# Shaping a minibinder for an LprI family protein

Our target was a lysozyme inhibitor LprI family protein from Methylobacterium bullatum, or possibly one domain of it.

Target sequence: MLSSQRFLLFLLLLLSTSSVSQAEDDPFLGGKQLSPIQFYKRCESRKMAEFERGGCYSDVVRGLTTQLKAEIAKKLVQINSIADDKPEAGILAGKENAAKWRADFLLAQKLWEDYSKRQCQNYVDYENYGGSGAYQAALGCEIRHLVARLNEVRSST

The site lay on helices, where the target's nonpolar A70, I72, A73, L76, V77 and L106 mingled with charged residues such as R62, K69, K74, R102 and E113. We began with a 66-residue minibinder that faced it with helices 3 and 4.

Starting sequence: NLLEDLFNADNPEEALPALEKLPKNKSSSEKDFLEVIAKFFDKFGDDFGFDELVDLVDFFIRLFKQ

A model of the two together, with the target as the first chain:
Amino acid sequence: MLSSQRFLLFLLLLLSTSSVSQAEDDPFLGGKQLSPIQFYKRCESRKMAEFERGGCYSDVVRGLTTQLKAEIAKKLVQINSIADDKPEAGILAGKENAAKWRADFLLAQKLWEDYSKRQCQNYVDYENYGGSGAYQAALGCEIRHLVARLNEVRSST
Amino acid sequence: NLLEDLFNADNPEEALPALEKLPKNKSSSEKDFLEVIAKFFDKFGDDFGFDELVDLVDFFIRLFKQ
Repeated sequence: MLSSQRFLLFLLLLLSTSSVSQAEDDPFLGGKQLSPIQFYKRCESRKMAEFERGGCYSDVVRGLTTQLKAEIAKKLVQINSIADDKPEAGILAGKENAAKWRADFLLAQKLWEDYSKRQCQNYVDYENYGGSGAYQAALGCEIRHLVARLNEVRSST
Repeated sequence: NLLEDLFNADNPEEALPALEKLPKNKSSSEKDFLEVIAKFFDKFGDDFGFDELVDLVDFFIRLFKQ
């Protein structure tokens, strides 16, 4: 049995290493934040048979990818909307600012796509020696990256 | 609701031309336009890759803002 002092230190360490919780506002990103944990819990539910889990993870990836496409589209509309505004009184607007923002946003998106694809594919190619666990680990990796990217893209809407 | 009428199509090949045929009478804002985009991708997002996204968005912008 741990002493009171060791128990308190253990609790403090647990608090300092707390994992991401579901759906909280982020003061810097401006909205409710998705968490990958809820999607993992859905597919790891005891109500789901083992042979259904791969399909569950694939469906989550597909749904999150569709959501990300929608959020990127909305962001590009937002960026375009400042092209029609006059750059007055220190307001960042006009065609030049819209073009710079669009180019930088699309570059960041492309880099994210390449990074996340390479990172998650490493589970299939190398880390799990091509076993069935490798495919599911790659899907889990994709979900994690999609959720993080969704939170970033949505924060400015 | 205009959003529901616009997306009665079964596939993107029908949805995009149908959007061009419907008259746009905006009493409202960019918010309604963003909802059209969100609903389109919710329904048909799997049919388009990230590399097709920019041209499709430019089409939507032309459709609703001229």

All structures and effects came from computation, with nothing measured by experiment. Each variant was built on the best design so far, the baseline, and compared with it. Substitutions always refer to the binder.

## 1. I37T/F41A

With I37T/F41A, the binder was predicted to bind far less avidly. In helix 3, F41 had rested on target K69, A70 and A73, while I37 grazed A73 and V77. The variant could not be placed reliably. Lost nonpolar bulk was a plausible cause, though neither substitution could be blamed individually.

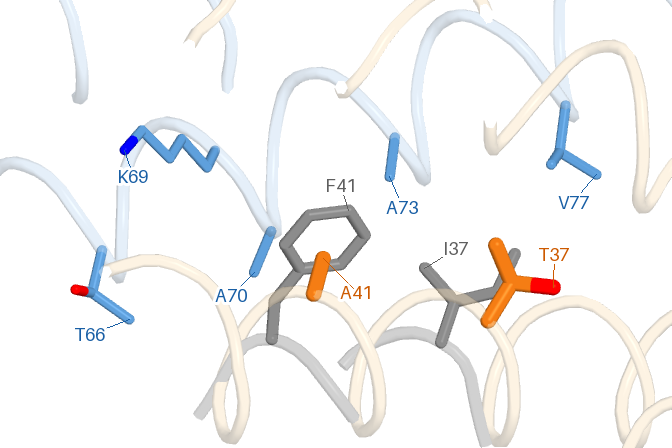
I37T/F41A beside target T66, K69, A70, A73 and V77, with old side chains in gray, new ones in orange and target residues in blue. Only one of the repeated predictions is pictured each time, with dashes for its possible hydrogen bonds; the description keeps to bonds found in a majority of the models.

## 2. F33Q

Predicted binding after F33Q was better than the baseline's. The helix 3 phenylalanine had leaned on target V77, which glutamine only brushed. However, binder L34 now reached target Q78, and binder I37 settled against target K74 and V77. Removing the ring perhaps let these neighbors seat more closely. F33Q entered the baseline.

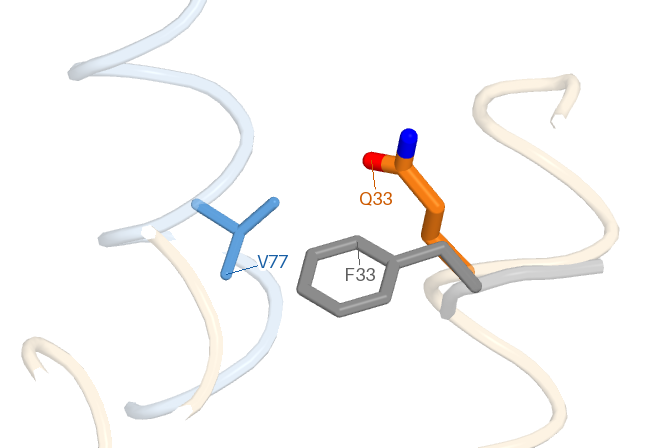
F33Q beside target V77.

## 3. E30A/D46T

For E30A/D46T, the prediction was a loss of affinity. In helix 3, D46 had lain against target R62 and hydrogen-bonded to T66, and threonine kept only the packing. Alanine gave up E30's faint contact with target Q78 and S81, and binder L34 also left Q78. Losing an acid beside an arginine may have mattered, but the two effects were not separated.

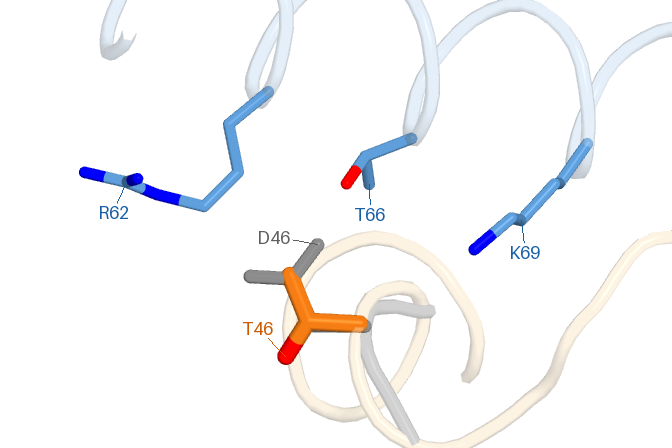
D46T with target R62, T66 and K69, the old binder overlaid on the new pose.

## 4. L34M

The L34M variant bound the target better in the model. Leucine, in helix 3, had touched target K74, V77 and Q78, and methionine kept just K74 and V77, so the contacts did not explain the gain. Its flexible, unbranched chain may simply have fitted more comfortably. We carried L34M forward.

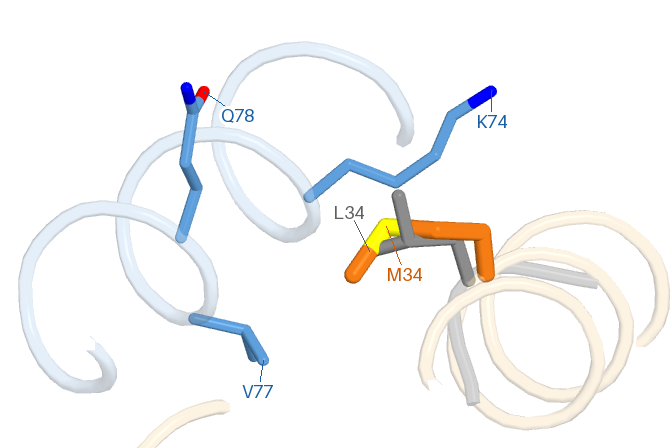
L34M among target K74, V77 and Q78.

## 5. F41V/L53Y

With F41V/L53Y, the binder was expected to bind much less avidly. F41 had covered target K69, A70 and A73, and L53, in helix 4, had met K69 and I72. No trustworthy pose emerged. Valine may have left a gap, tyrosine may have crowded the interface, or both.

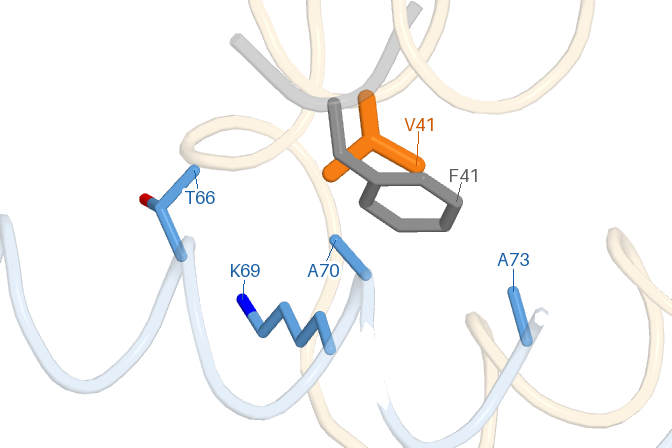
F41V near target T66, K69, A70 and A73.

## 6. I37R/L53D

Computed binding after I37R/L53D was far worse than the baseline's, and the model found no convincing placement. I37 had contacted target K74 and V77, and L53 had contacted K69 and I72. Burying a charge costs it favorable interactions with water, which could have hurt at either position.

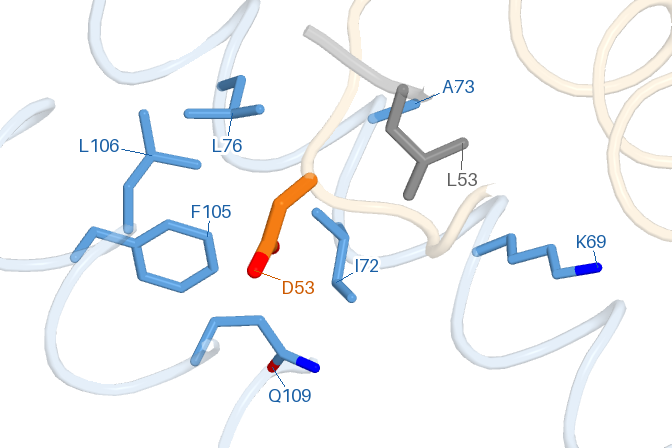
L53D near target K69, I72, A73 and L76, the variant overlaid on the earlier design's pose.

## 7. I37L

For I37L, the predicted outcome was lower affinity. Leucine retained isoleucine's contacts with target K74 and V77 and even added A73, so no missing contact accounted for the drop. These side chains are the same size but branch differently, suggesting that shape mattered here.

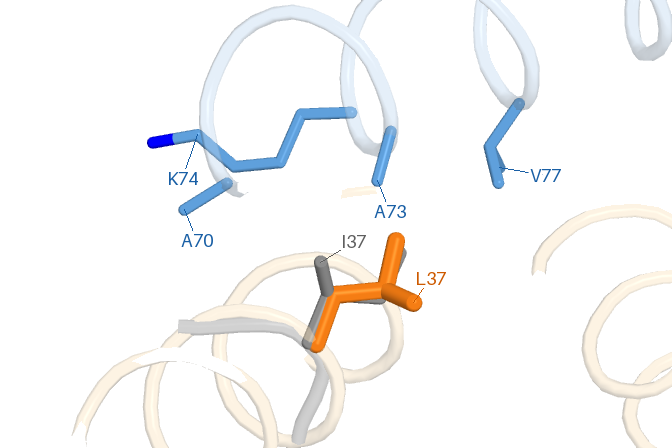
I37L against target A70, A73, K74 and V77.

## 8. F64W

The F64W variant was predicted to bind worse. Both rings, late in helix 4, merely skimmed target V77. Elsewhere, binder E30 gained a hydrogen bond to target S81 and binder A38 met target K74, but binder F41 lost target K69. The larger ring may have nudged the binder into a poorer fit.

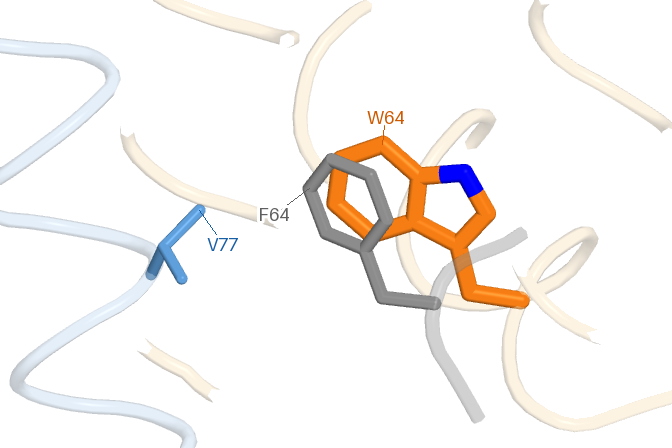
F64W beside target V77.

## 9. F50K

With F50K, modelled binding became far weaker. F50, early in helix 4, had nestled among target T65, L68, K69, I72 and E113. Lysine exchanged all that packing for a salt bridge to E113. An ion pair apparently could not replace a broad ring lying against nonpolar side chains and the hydrocarbon stems of charged ones.

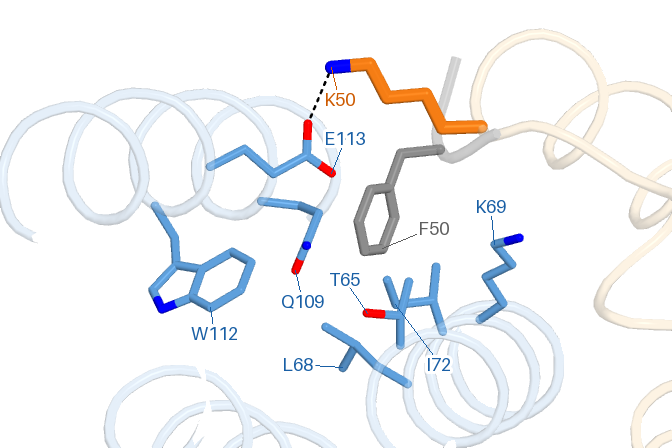
F50K amid target T65, L68, K69, I72 and E113.

## 10. M34Q

Predicted binding after M34Q fell below the baseline's. Glutamine stayed on target K74 but lost methionine's contact with V77, and a new contact between binder E30 and target Q78 did not compensate. The chains are similar in length, so the polar amide was probably a poor partner for valine.

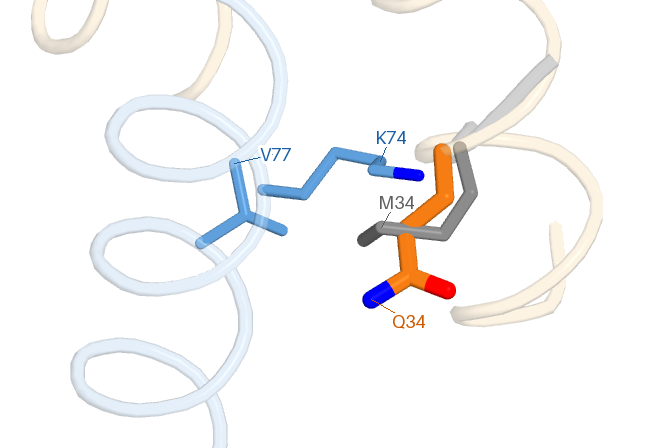
M34Q beside target K74 and V77.

## 11. F41Q

For F41Q, the prediction was a large loss of affinity. A hydrogen bond to the backbone of target K69 replaced the ring's packing on K69, A70 and A73. Binder E30 and M34 picked up target V77 and A73, respectively, but binder I37 lost its packing and D46 its hydrogen bond. Binder D51 also approached the like-charged target E113.

This single substitution suggested that the ring steadied the wider interface, consistent with both earlier variants lacking it.

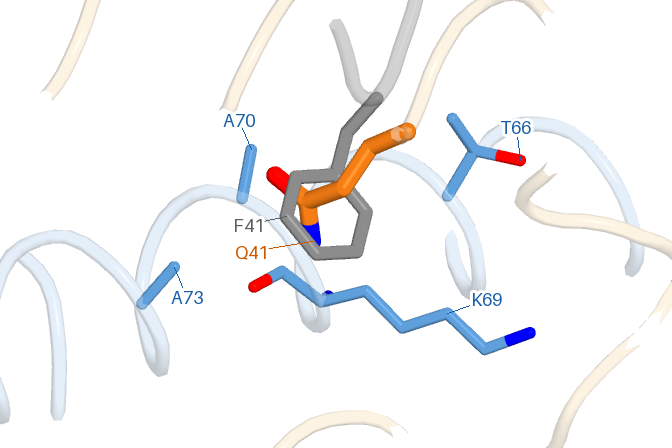
F41Q near target T66, K69, A70 and A73.

## 12. I61V

The I61V variant bound about as well in the model. Both side chains, in helix 4, rested on target N80, so isoleucine's extra carbon seemed dispensable. The baseline kept I61.

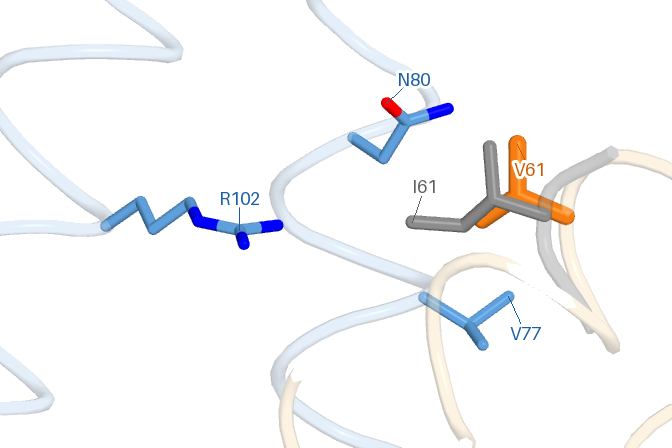
I61V with target V77, N80 and R102.

## 13. D42E

With D42E, the binder was expected to bind much as before. The helix 3 aspartate had only grazed target T66, and glutamate found no lasting partner. Keeping the charge at this peripheral position apparently changed little, and D42 stayed.

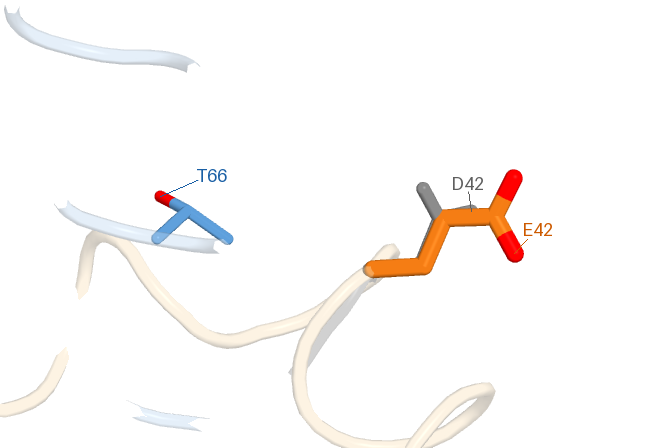
D42E near target T66.

## 14. V36I/V54I

Computed binding after V36I/V54I was better than the baseline's. Position 36, in helix 3, made no persistent target contact with either residue. Position 54, in helix 4, lay against target L106 before and after. Isoleucine might have filled that spot more fully, or position 36 might have steadied the binder itself. Neither was tested alone, and both entered the baseline.

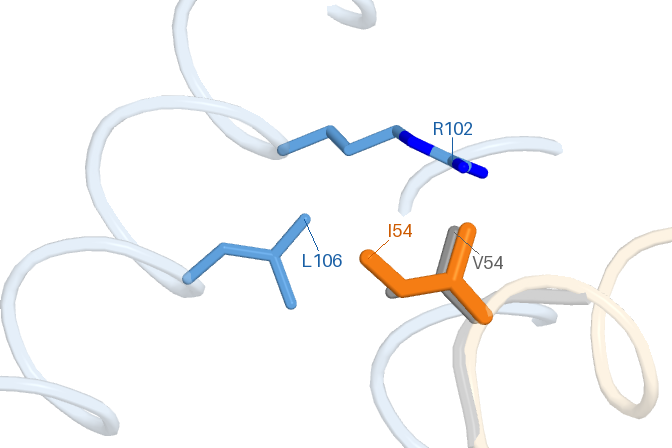
V54I beside target R102 and L106.

## 15. I37V

For I37V, the predicted outcome was reduced affinity. Valine touched target A73, K74 and V77, as isoleucine did in this baseline. Around it, binder E30 switched its hydrogen bond from target Q78 to S81, and binder A38 met target K74. Binder D46 lost its bond to target T66, and binder F64 left target V77. Together with I37L, this suggested that both size and branching counted.

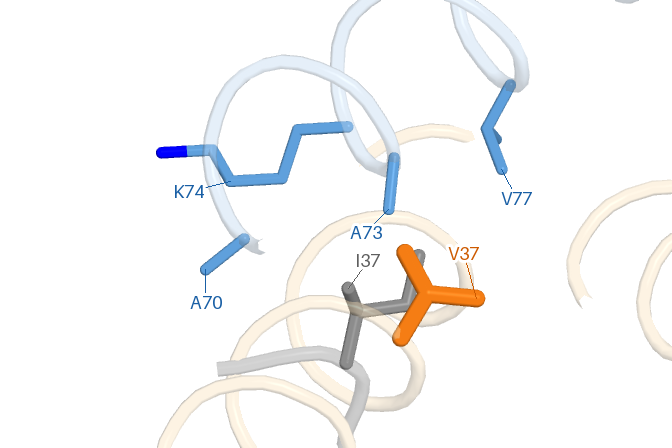
I37V against target A70, A73, K74 and V77.

## 16. F50M/D55E

The F50M/D55E variant was predicted to bind worse. Methionine preserved the ring's contacts with target L68, K69 and I72 but lost T65 and E113. Position 55, also in helix 4, had no stable target partner either way, making the missing ring the likelier cause.

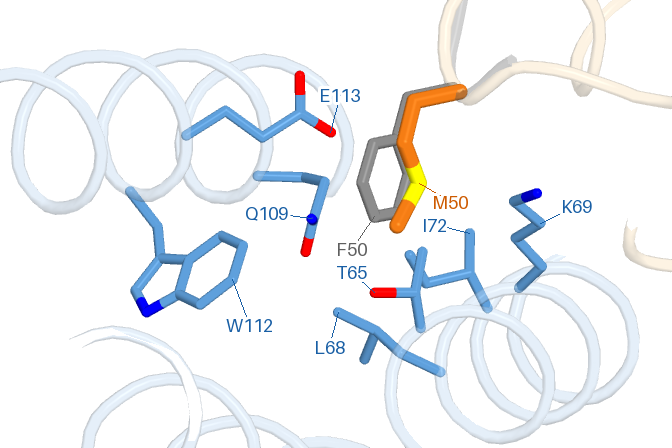
F50M amid target T65, L68, K69, I72 and E113.

## 17. D42Q/F50M

With D42Q/F50M, the binder was predicted to bind less avidly. Neither residue at position 42 engaged the target consistently. Methionine this time reached target E113 as well as L68, K69 and I72, but still missed T65. Although never tested alone, F50M accompanied a decline with different partners, suggesting that a flexible chain covered this patch less well than a ring.

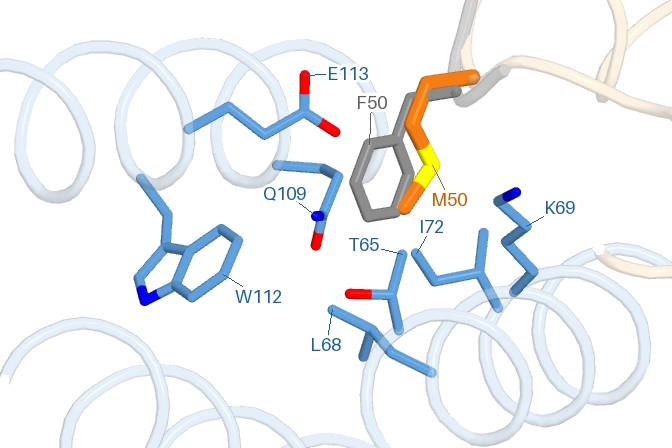
F50M with target T65, L68, K69, I72 and E113.

## What the predictions favored

The best design carried F33Q/L34M/V36I/V54I. It had a confidently modelled interface and was predicted to bind far better than the starting design.

Final sequence: NLLEDLFNADNPEEALPALEKLPKNKSSSEKDQMEIIAKFFDKFGDDFGFDELIDLVDFFIRLFKQ

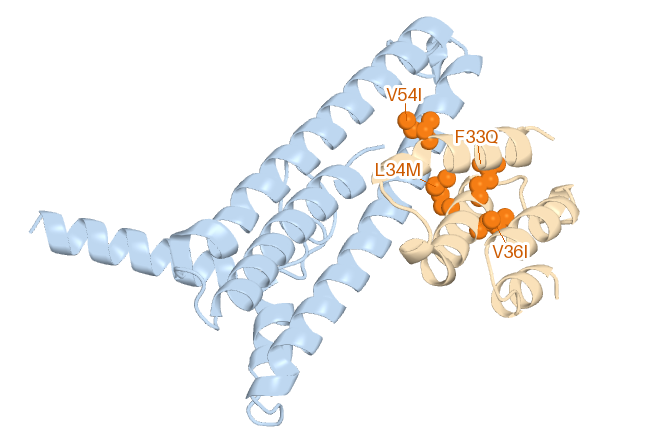
The final complex, with the target in pale blue, the binder in pale orange and side chains differing from the start as orange spheres.

The predictions favored an interface built on the binder's aromatic F41, over target K69, A70 and A73, and F50, against target T65, L68, K69, I72 and E113. Beside target K74 and V77, they preferred isoleucine at binder position 37, flexible nonpolar methionine at 34 and glutamine over phenylalanine at 33. The binder's aliphatic L53, I54 and V57 extended the packing across target I72, L106 and L76, though their individual contributions were not isolated. Positions 42 and 61 tolerated conservative substitutions.

Polar contacts completed the model. Binder D46, D58 and K65 formed salt bridges with target R62, R102 and D84, respectively. Binder E30 hydrogen-bonded to target Q78, and the backbones of binder G45 and F48 to target K69. None of these bonds was tested in isolation.

The predictions argued against giving up either central ring, reshaping I37, making position 34 polar, enlarging F64 or putting charges into the nonpolar center. Above all, they favored close-fitting nonpolar packing, which a new hydrogen bond or salt bridge did not replace.